# Fitting a nanobody to a tRNA deaminase

A tryptophan, flanked by a lysine and a glutamate, sits on a strand of our target, the tRNA-specific adenosine deaminase of Aquifex aeolicus. Let us follow a nanobody as a script mutated it against this protein. Everything said here about binding, from poses to outcomes, was computed rather than measured.

The target: MGKEYFLKVALREAKRAFEKGEVPVGAIIVKEGEIISKAHNSVEELKDPTAHAEMLAIKEACRRLNTKYLEGCELYVTLEPCIMCSYALVLSRIEKVIFSALDKKHGGVVSVFNILDEPTLNHRVKWEYYPLEEASELLSEFFKKLRNNII

The starting nanobody: QLQLVESGGGLVQPGGSLRLSCEASGFTISDYSMAWYRQAPGKQRELVAFISDDGAIYYADSVKGRFTISRDNAKNTVYLQMNSLRPEDTAIYYCAKLGSDSPTRPSGYWGKGTPVTVSS

Co-folded model of the target and the binder:
């Protein structure tokens, strides 16, 4: 199964967040071609400003593998990780992150900051931008509805 | 030993063109994602364009259709062709080496920047 398949699974999680009134970001963690965890943004539901899709996916994967390090794992996420989530990837020792939309305001990988390319880090998380129009469109639709609706 | 040297900046009138160059030494540019960023005084640095090691290209919406990123592997140089320049394009432009294919090598390197001023 390829990158697009896994990003589409993450996108289904993003759509679940959308239906709950959350910023529609979905994430999955994959090890050796198998999905270990799936999560979506849950900031409003959990009353937790750090409850980003990536954070929840990392926590669940660590629980399921009974480990604090996710070596050999890849994270697929529908939006470029912010500063917090980018460094969480470093702490978790994930091998690679693939994201399908850029975050022009808060992107920690390439758009605003370059956390994963910071030379002094002792672990190198690889990254790839694999654009999917559906991911960008879902985000745009959410913020358009938020401006036009009271939910 | 790694080095990125930007050049080609300067003063230009609105509607004009400039071609920025970023000459790399100490590494092969085709092995990495190479990017142009810019920073205007008092503003946050922003991504302008990048070209990945496999040739995928991205442009910021504000420059799409006006700027072109390219590379010349024989000269180990990345270019930014800037057409139809506007005053809001005024900034210091930085070349960056991004991405890593080695866990033991530093990944992020930045040049010193080349200033671009667009004004009458």
């Amino acid at each position: 199964m390829g990158k697009e398949y896994f990003l589409k699974v993450a996108l289904r999680e993003a759509k679940r967040a959308f239906e709950k009134g959350e910023v529609p970001v979905g994430a999955i963690i994959v090890k050796e071609g198998e999905i270990i965890s799936k999560a979506h943004n849950s900031v409003e539901e959990l009353k937790d400003p750090t409850a980003h899709a990536e954070m929840l996916a990392i926590k669940e994967a660590c629980r399921r593998l009974n480990t604090k390090y996710l070596e050999g794992c890849e994270l697929y996420v529908t939006l470029e990780p912010c500063i917090m989530c980018s460094y969480a990837l470093v702490l978790s020792r994930i091998e690679k992150v693939i994201f399908s939309a850029l975050d022009k305001k808060h992107g920690g990988v390439v758009s605003v900051f370059n956390i994963l390319d910071e030379p002094t880090l002792n672990h190198r998380v690889k990254w790839e931008y694999y654009p999917l129009e559906e991911a960008s469109e879902l985000l745009s639709e959410f913020f358009k509805k938020l401006r036009n609706n009271i939910i | 030993q790694l080095q990125l040297v930007e050049s080609g900046g300067g003063l230009v009138q609105p509607g004009g063109s400039l071609r920025l160059s970023c000459e790399a030494s100490g590494f092969t540019i085709s092995d990495y994602s190479m990017a142009w960023y810019r920073q205007a005084p008092g503003k946050q640095r922003e991504l302008v364009a990048f070209i990945s090691d496999d040739g995928a290209i991205y442009y910021a919406d504000s420059v799409k259709g006006r700027f072109t990123i390219s590379r010349d592997n024989a000269k180990n140089t990345v270019y930014l062709q800037m057409n139809s320049l506007r005053p809001e394009d005024t900034a210091i432009y930085y070349c960056a080496k991004l991405g890593s294919d080695s866990p033991t090598r530093p990944s992020g390197y930045w040049g010193k920047g080349t200033p671009v001023t667009v004004s009458s």

Each variant was built on the best design so far, its parent. Mutations always belong to the binder, and numbering runs sequentially along each chain, following no antibody scheme.

## 1. Y58→I and S100→D

The first variant combined Y58→I in CDR2 with S100→D in CDR3. The starting design had no reliable placement on the target, so neither old residue had identifiable partners. Computed binding went down, and the parent stayed. The variant could not be placed either, leaving no contacts to explain why.

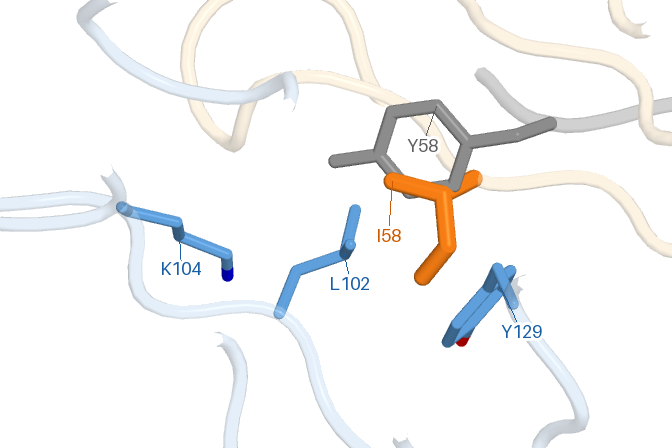
Y58→I near target L102, K104 and Y129, with the old side chain gray, the new one orange and target residues blue. Dashes in these pictures mark polar contacts in a single prediction; the discussion ignores those that don't recur across predictions.

## 2. G99→R and R105→D

Next, G99→R added a positive charge to the still unplaced CDR3, while R105→D reversed one. The pair was predicted to be deleterious and was dropped. With the pose uncertain, we cannot blame either charge.

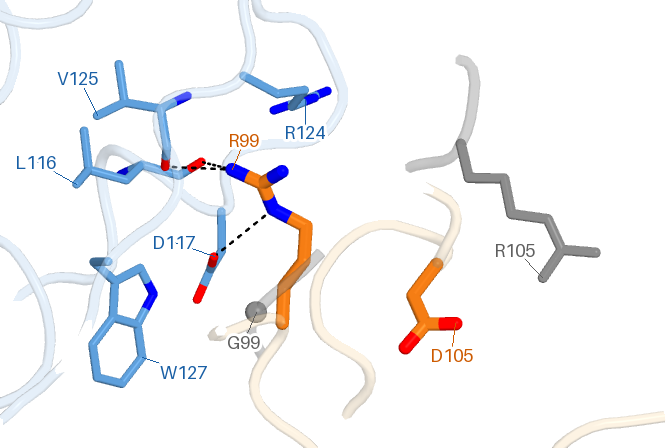
G99→R and R105→D, with target L116, D117, R124, V125 and W127.

## 3. P106→Q and G108→N

P106→Q and G108→N put amide side chains at CDR3 positions with no known partners. Down went computed binding, and the parent remained. No dependable pose emerged to suggest a cause.

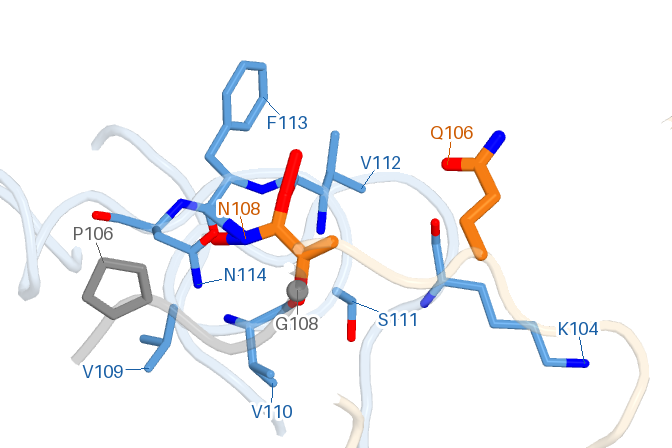
G108→N and P106→Q, with the old binder laid onto the new pose near target K104 and V109 through N114.

## 4. G108→Y

G108→Y gave that same glycine position an aromatic ring. The mutation was predicted to be neutral and was not kept. The nanobody's placement was still unsettled, so the ring's surroundings were unknown.

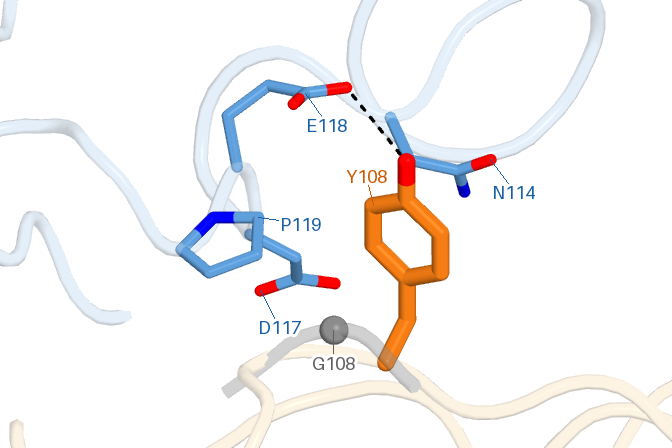
G108→Y, with target N114, D117, E118 and P119.

## 5. D101→S and S107→G

D101→S removed a negative charge from CDR3, and S107→G removed a side chain, neither having had defined contacts. Computed binding went up, making this the new parent.

Now there was a pose to read. Binder S101 grazed target K126 and W127, our tryptophan, while binder G107 brushed target D117 and P119. Losing the aspartate may have eased repulsion from target E128, or glycine may have helped the loop turn, but the effects were not separated.

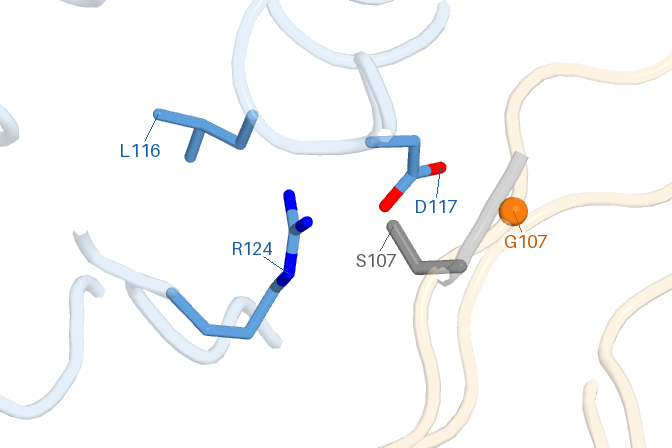
S107→G, with target L116, D117 and R124.

## 6. P106→G

P106→G replaced a CDR3 proline that lightly touched target D117 and R124. It was predicted to be beneficial and was carried forward.

The glycine kept only a faint contact with target R124. Elsewhere, however, binder F50 settled against target L102, binder L98 against target D117, and binder W110 against target N114. Proline restricts the backbone, so releasing it plausibly let the nanobody seat itself better.

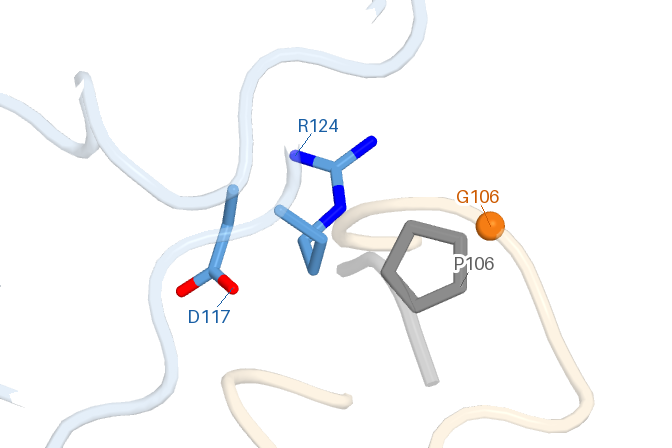
P106→G, with target D117 and R124.

## 7. Y58→T and S100→Y

Y58→T removed a CDR2 ring resting on target L102, and S100→Y enlarged a CDR3 residue that just reached target K126. Computed binding went down sharply, and the parent stood.

The variant no longer had a trustworthy pose. Threonine may have been too small to cover the leucine, or tyrosine too bulky beside the strand. Both positions also changed together in the first variant, so we cannot apportion the loss.

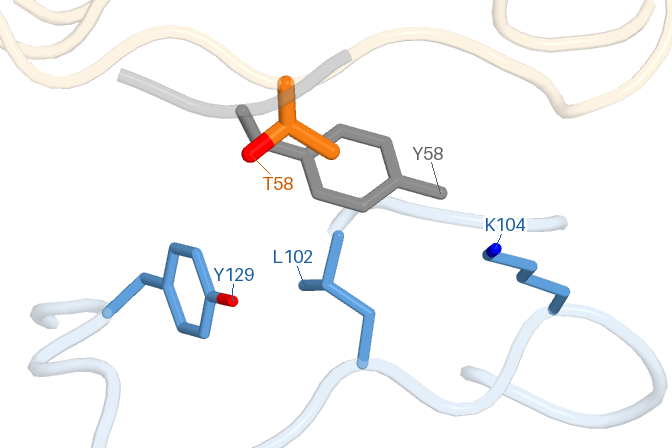
Y58→T, with target L102, K104 and Y129.

## 8. A56→P and T104→P

Here came two prolines, A56→P in CDR2 and T104→P in CDR3. The alanine had skimmed target Y129 and P131, while the threonine had no consistent partner. Computed binding held about level, and neither was kept.

Binder P56 lay against target Y129 and P131, binder P104 against target R124 and K126, and binder D54 against target E128. Meanwhile binder L47 and L98 lost their packing with target S111 and D117, respectively. Gains and losses may have cancelled.

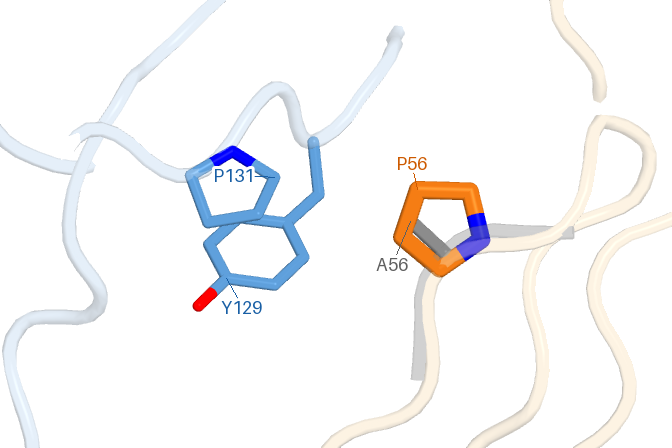
A56→P in the double mutant, with target Y129 and P131.

## 9. A56→P

A56→P then appeared alone, replacing the same alanine at the fringe of target Y129 and P131. It was predicted to be neutral, leaving the parent in place.

The proline rested on target P131, and the backbone of binder S101 hydrogen-bonded to target K96. But binder S33, L47 and F50 lost packing with target W127, S111 and L102, respectively. Proline seemed to redistribute contact without improving it.

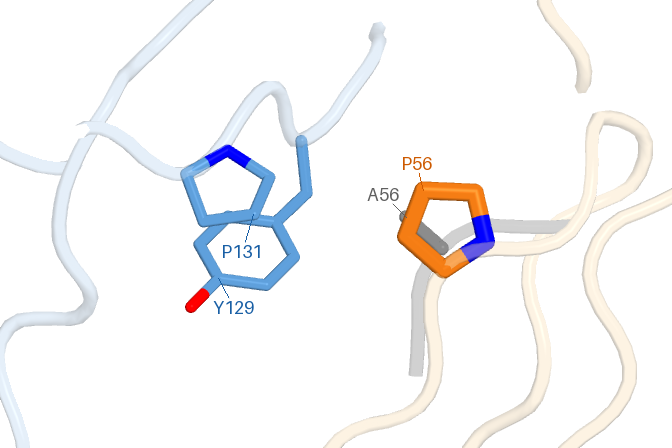
A56→P alone, with target Y129 and P131.

## 10. G108→N

G108→N altered a CDR3 glycine whose backbone hydrogen-bonded to that of target D117. The prediction was deleterious, so glycine stayed.

Asparagine kept the bond and leaned on that aspartate, while binder framework residues Q44 and L47 gained contacts with target V112 and S111. Yet the packing that binder F50, L98 and W110 had acquired in variant 6 disappeared. In this pose, accommodating a side chain may have shifted the whole binder.

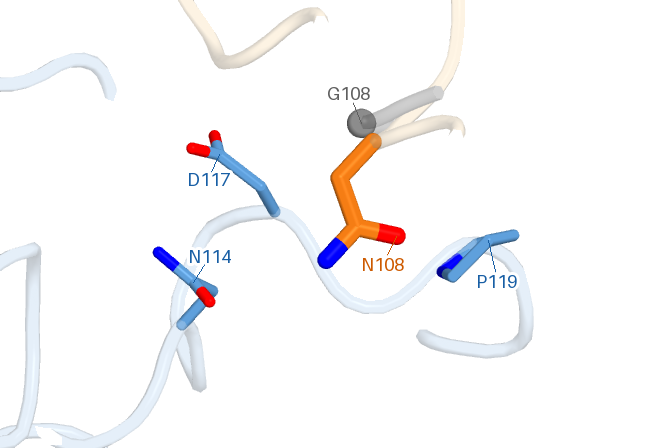
G108→N, with target N114, D117 and P119.

## 11. I57→M and G99→L

I57→M changed a CDR2 residue grazing target Y129, and G99→L changed a CDR3 glycine whose backbone hydrogen-bonded to target D117. Computed binding went down, and both were discarded.

The methionine found no lasting partner. The leucine's backbone bonded to target D117 and W127, and the residue packed against target R124, while binder F50 left target L102 for W127. Those contacts do not clearly explain the decline.

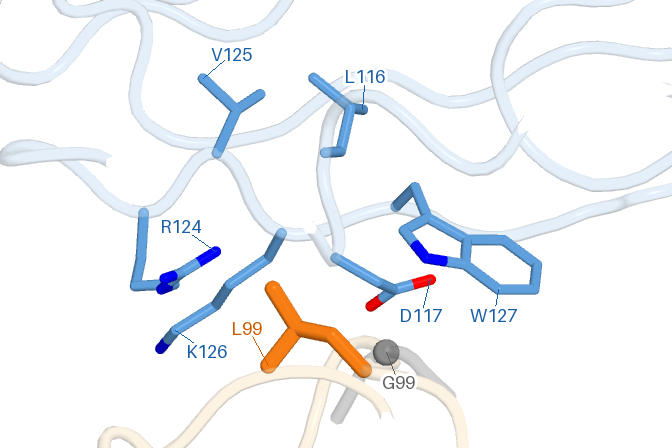
G99→L, with target L116, D117 and R124 through W127.

## 12. S33→Y

In CDR1, S33→Y replaced a small residue nestled against target W127. Computed binding went up by a large margin, giving a new parent.

The tyrosine still lay against the tryptophan and also hydrogen-bonded to the backbone of target Y129. Because this mutation came alone, it earned the credit. Its ring probably covered the broad indole better, while carrying a hydroxyl farther than serine could reach.

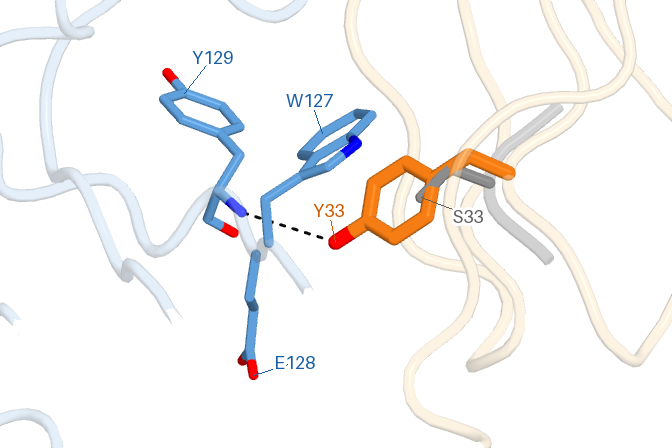
S33→Y, with target W127, E128 and Y129.

## 13. S102→K

S102→K put a positive charge where a CDR3 serine had brushed target K126. This was predicted to be beneficial and was retained.

The lysine's own contact stayed marginal. Nearby, though, binder S100 formed a backbone-to-backbone hydrogen bond with target W127, and binder S101 bonded to target K96 and packed against target E128. Binder L98 lost its packing with target D117. The benefit was probably indirect, with the loop aligning better along the strand.

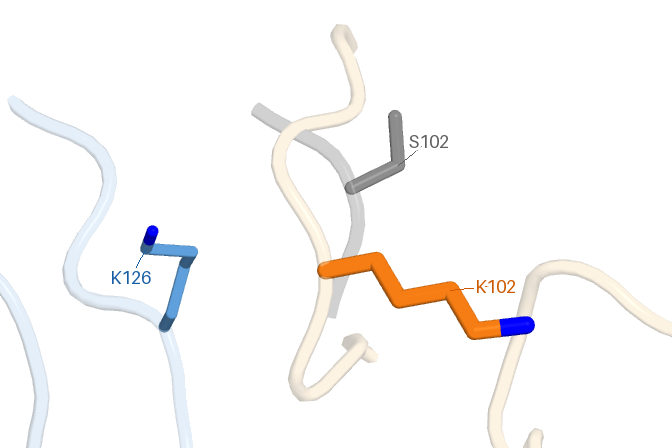
S102→K, with target K126.

## 14. P103→Y and G106→S

P103→Y and G106→S changed CDR3 residues in glancing contact with target K126 and R124, respectively. Computed binding was essentially unchanged, as was the choice of parent.

The new residues touched those partners just as lightly, although binder T104 now packed against both. These positions apparently lay at the edge of the interface.

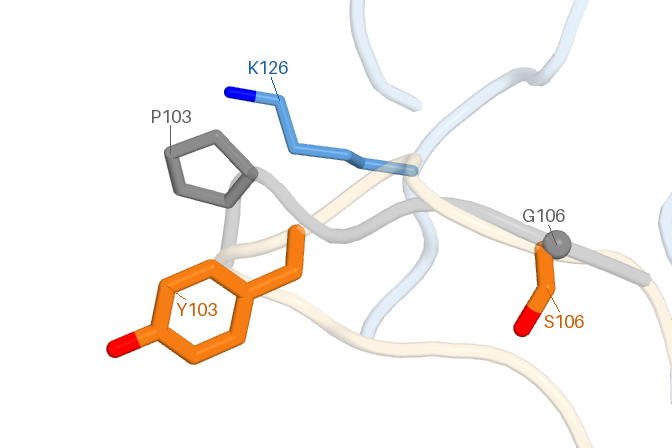
P103→Y and G106→S, with target K126.

## 15. Y33→M and G99→L

Y33→M removed the ring that lay on target W127 and bonded to target Y129, while G99→L replaced the glycine bonded to target D117. Together they were predicted to be deleterious, and the parent remained.

Methionine preserved the tryptophan contact but lost the hydrogen bond. Leucine kept its backbone bond and pressed against target D117 and R124, while binder F50 came off target V110. The missing bond, bulk at binder position 99, or both could have been responsible.

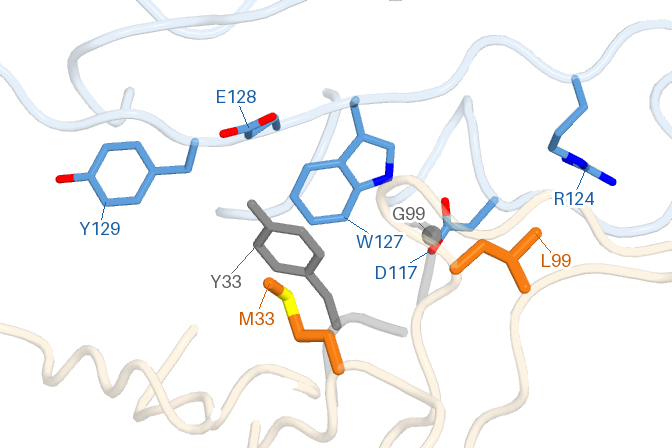
G99→L and Y33→M, with target D117, R124, W127, E128 and Y129.

## 16. Y33→S and G99→F

Y33→S and G99→F revisited the same residues, the tyrosine engaging target W127 and Y129 and the glycine engaging target D117. Computed binding went down steeply, and neither mutation survived.

Serine made no steady contact, whereas phenylalanine kept the backbone bond and rested on target R124. Binder Y58 lost target L102, and binder D61 lost its salt bridge to target K104. Shrinking one side while enlarging the other may have tilted the nanobody.

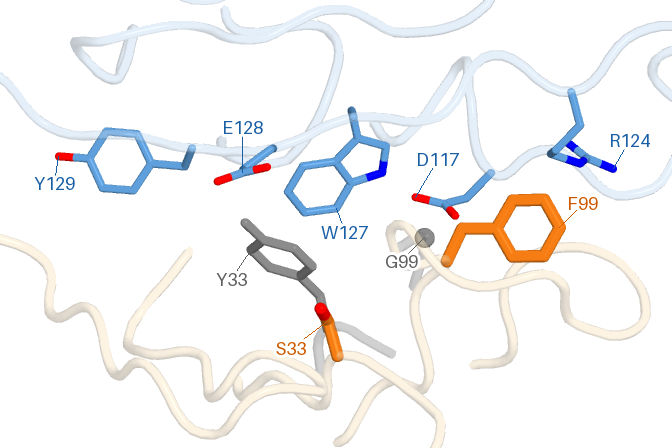
G99→F and Y33→S, with target D117, R124, W127, E128 and Y129.

## 17. Y33→H and A56→V

Y33→H exchanged the ring spanning target W127 and Y129 for a smaller one, and A56→V enlarged an alanine that by now had no steady partner. Computed binding went up slightly, and this became the parent.

Histidine lay against target W127 and hydrogen-bonded to its backbone. Valine packed against target Y129 and P131, and binder F50 regained target L102. Histidine seemingly preserved tyrosine's double role while valine added nonpolar contact, but neither can take sole credit.

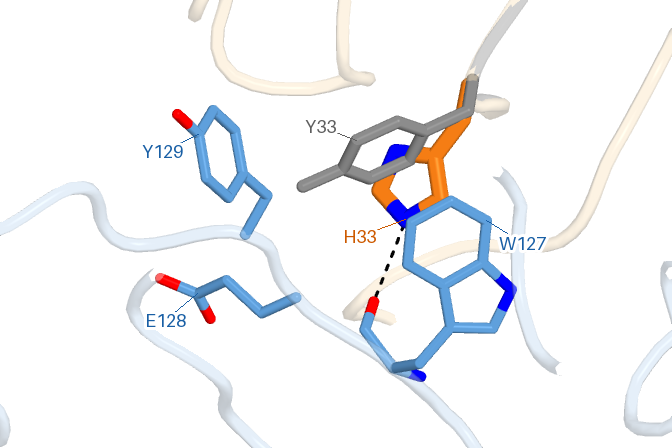
Y33→H, with target W127, E128 and Y129.

## 18. P103→T

P103→T replaced the CDR3 proline that skimmed target K126. It was predicted to be neutral and was left behind. Threonine made equally faint contact, and binder T104 again packed against target R124 and K126, apparently to little effect.

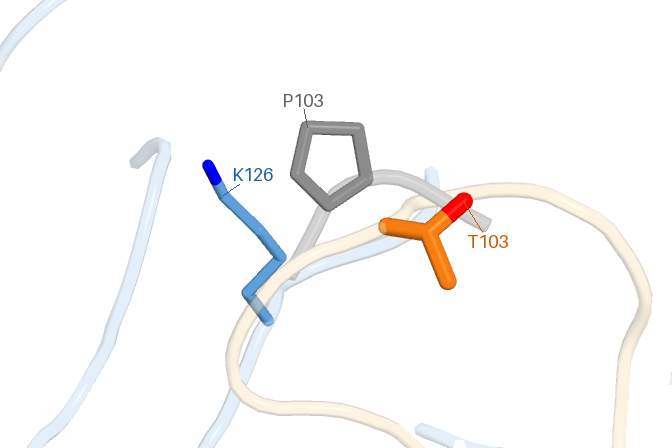
P103→T, with target K126.

## What this target wants

The best design overall was variant 17, with computed binding far above the start. It carried S33→H, A56→V, D101→S, S102→K, P106→G and S107→G, and its interface was confidently predicted.

Its sequence: QLQLVESGGGLVQPGGSLRLSCEASGFTISDYHMAWYRQAPGKQRELVAFISDDGVIYYADSVKGRFTISRDNAKNTVYLQMNSLRPEDTAIYYCAKLGSSKPTRGGGYWGKGTPVTVSS

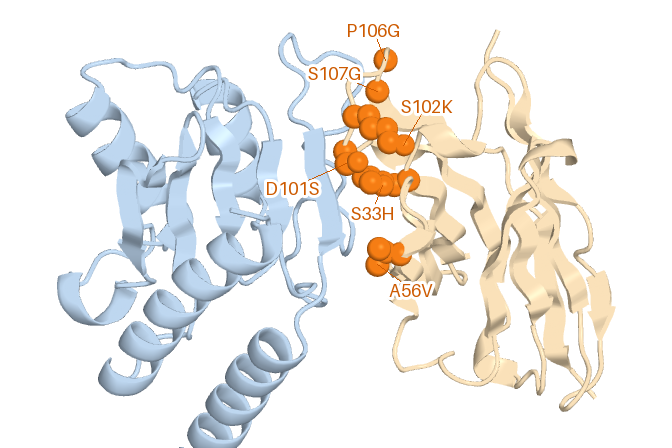
The whole final complex, with the target pale blue, the binder pale orange and side chains that differ from the start as orange spheres.

So we return to the tryptophan. Against target W127, the predictions favor a ring that can also hydrogen-bond to the strand's backbone, either tyrosine or histidine at binder position 33. They also favor a slim CDR3 that offers its own backbone: binder S100 and S101 paired with target W127, while binder G99 and G108 bonded to target D117. Glycine outperformed proline at binder position 106, and lysine at 102 helped, probably indirectly.

Around that core, the models favor aromatic and nonpolar CDR2 side chains, with binder F50, V56 and Y58 together covering target L102, V110, Y129 and P131. The framework took part too: binder Y37, L47 and W110 met the target loop bearing V110, S111 and N114, and binder D61 formed a salt bridge with target K104. Binder D54 remained near the like-charged target E128, a possible weakness that went untested.

The predictions argue against asparagine at binder position 108. They also suggest avoiding bulk at 99, and losing the ring at 58 while replacing serine at 100, though these changes were only seen in double mutants. Extra packing against target R124 never accompanied a predicted gain, so the models favor preserving the fit along the tryptophan's strand over simply adding contacts.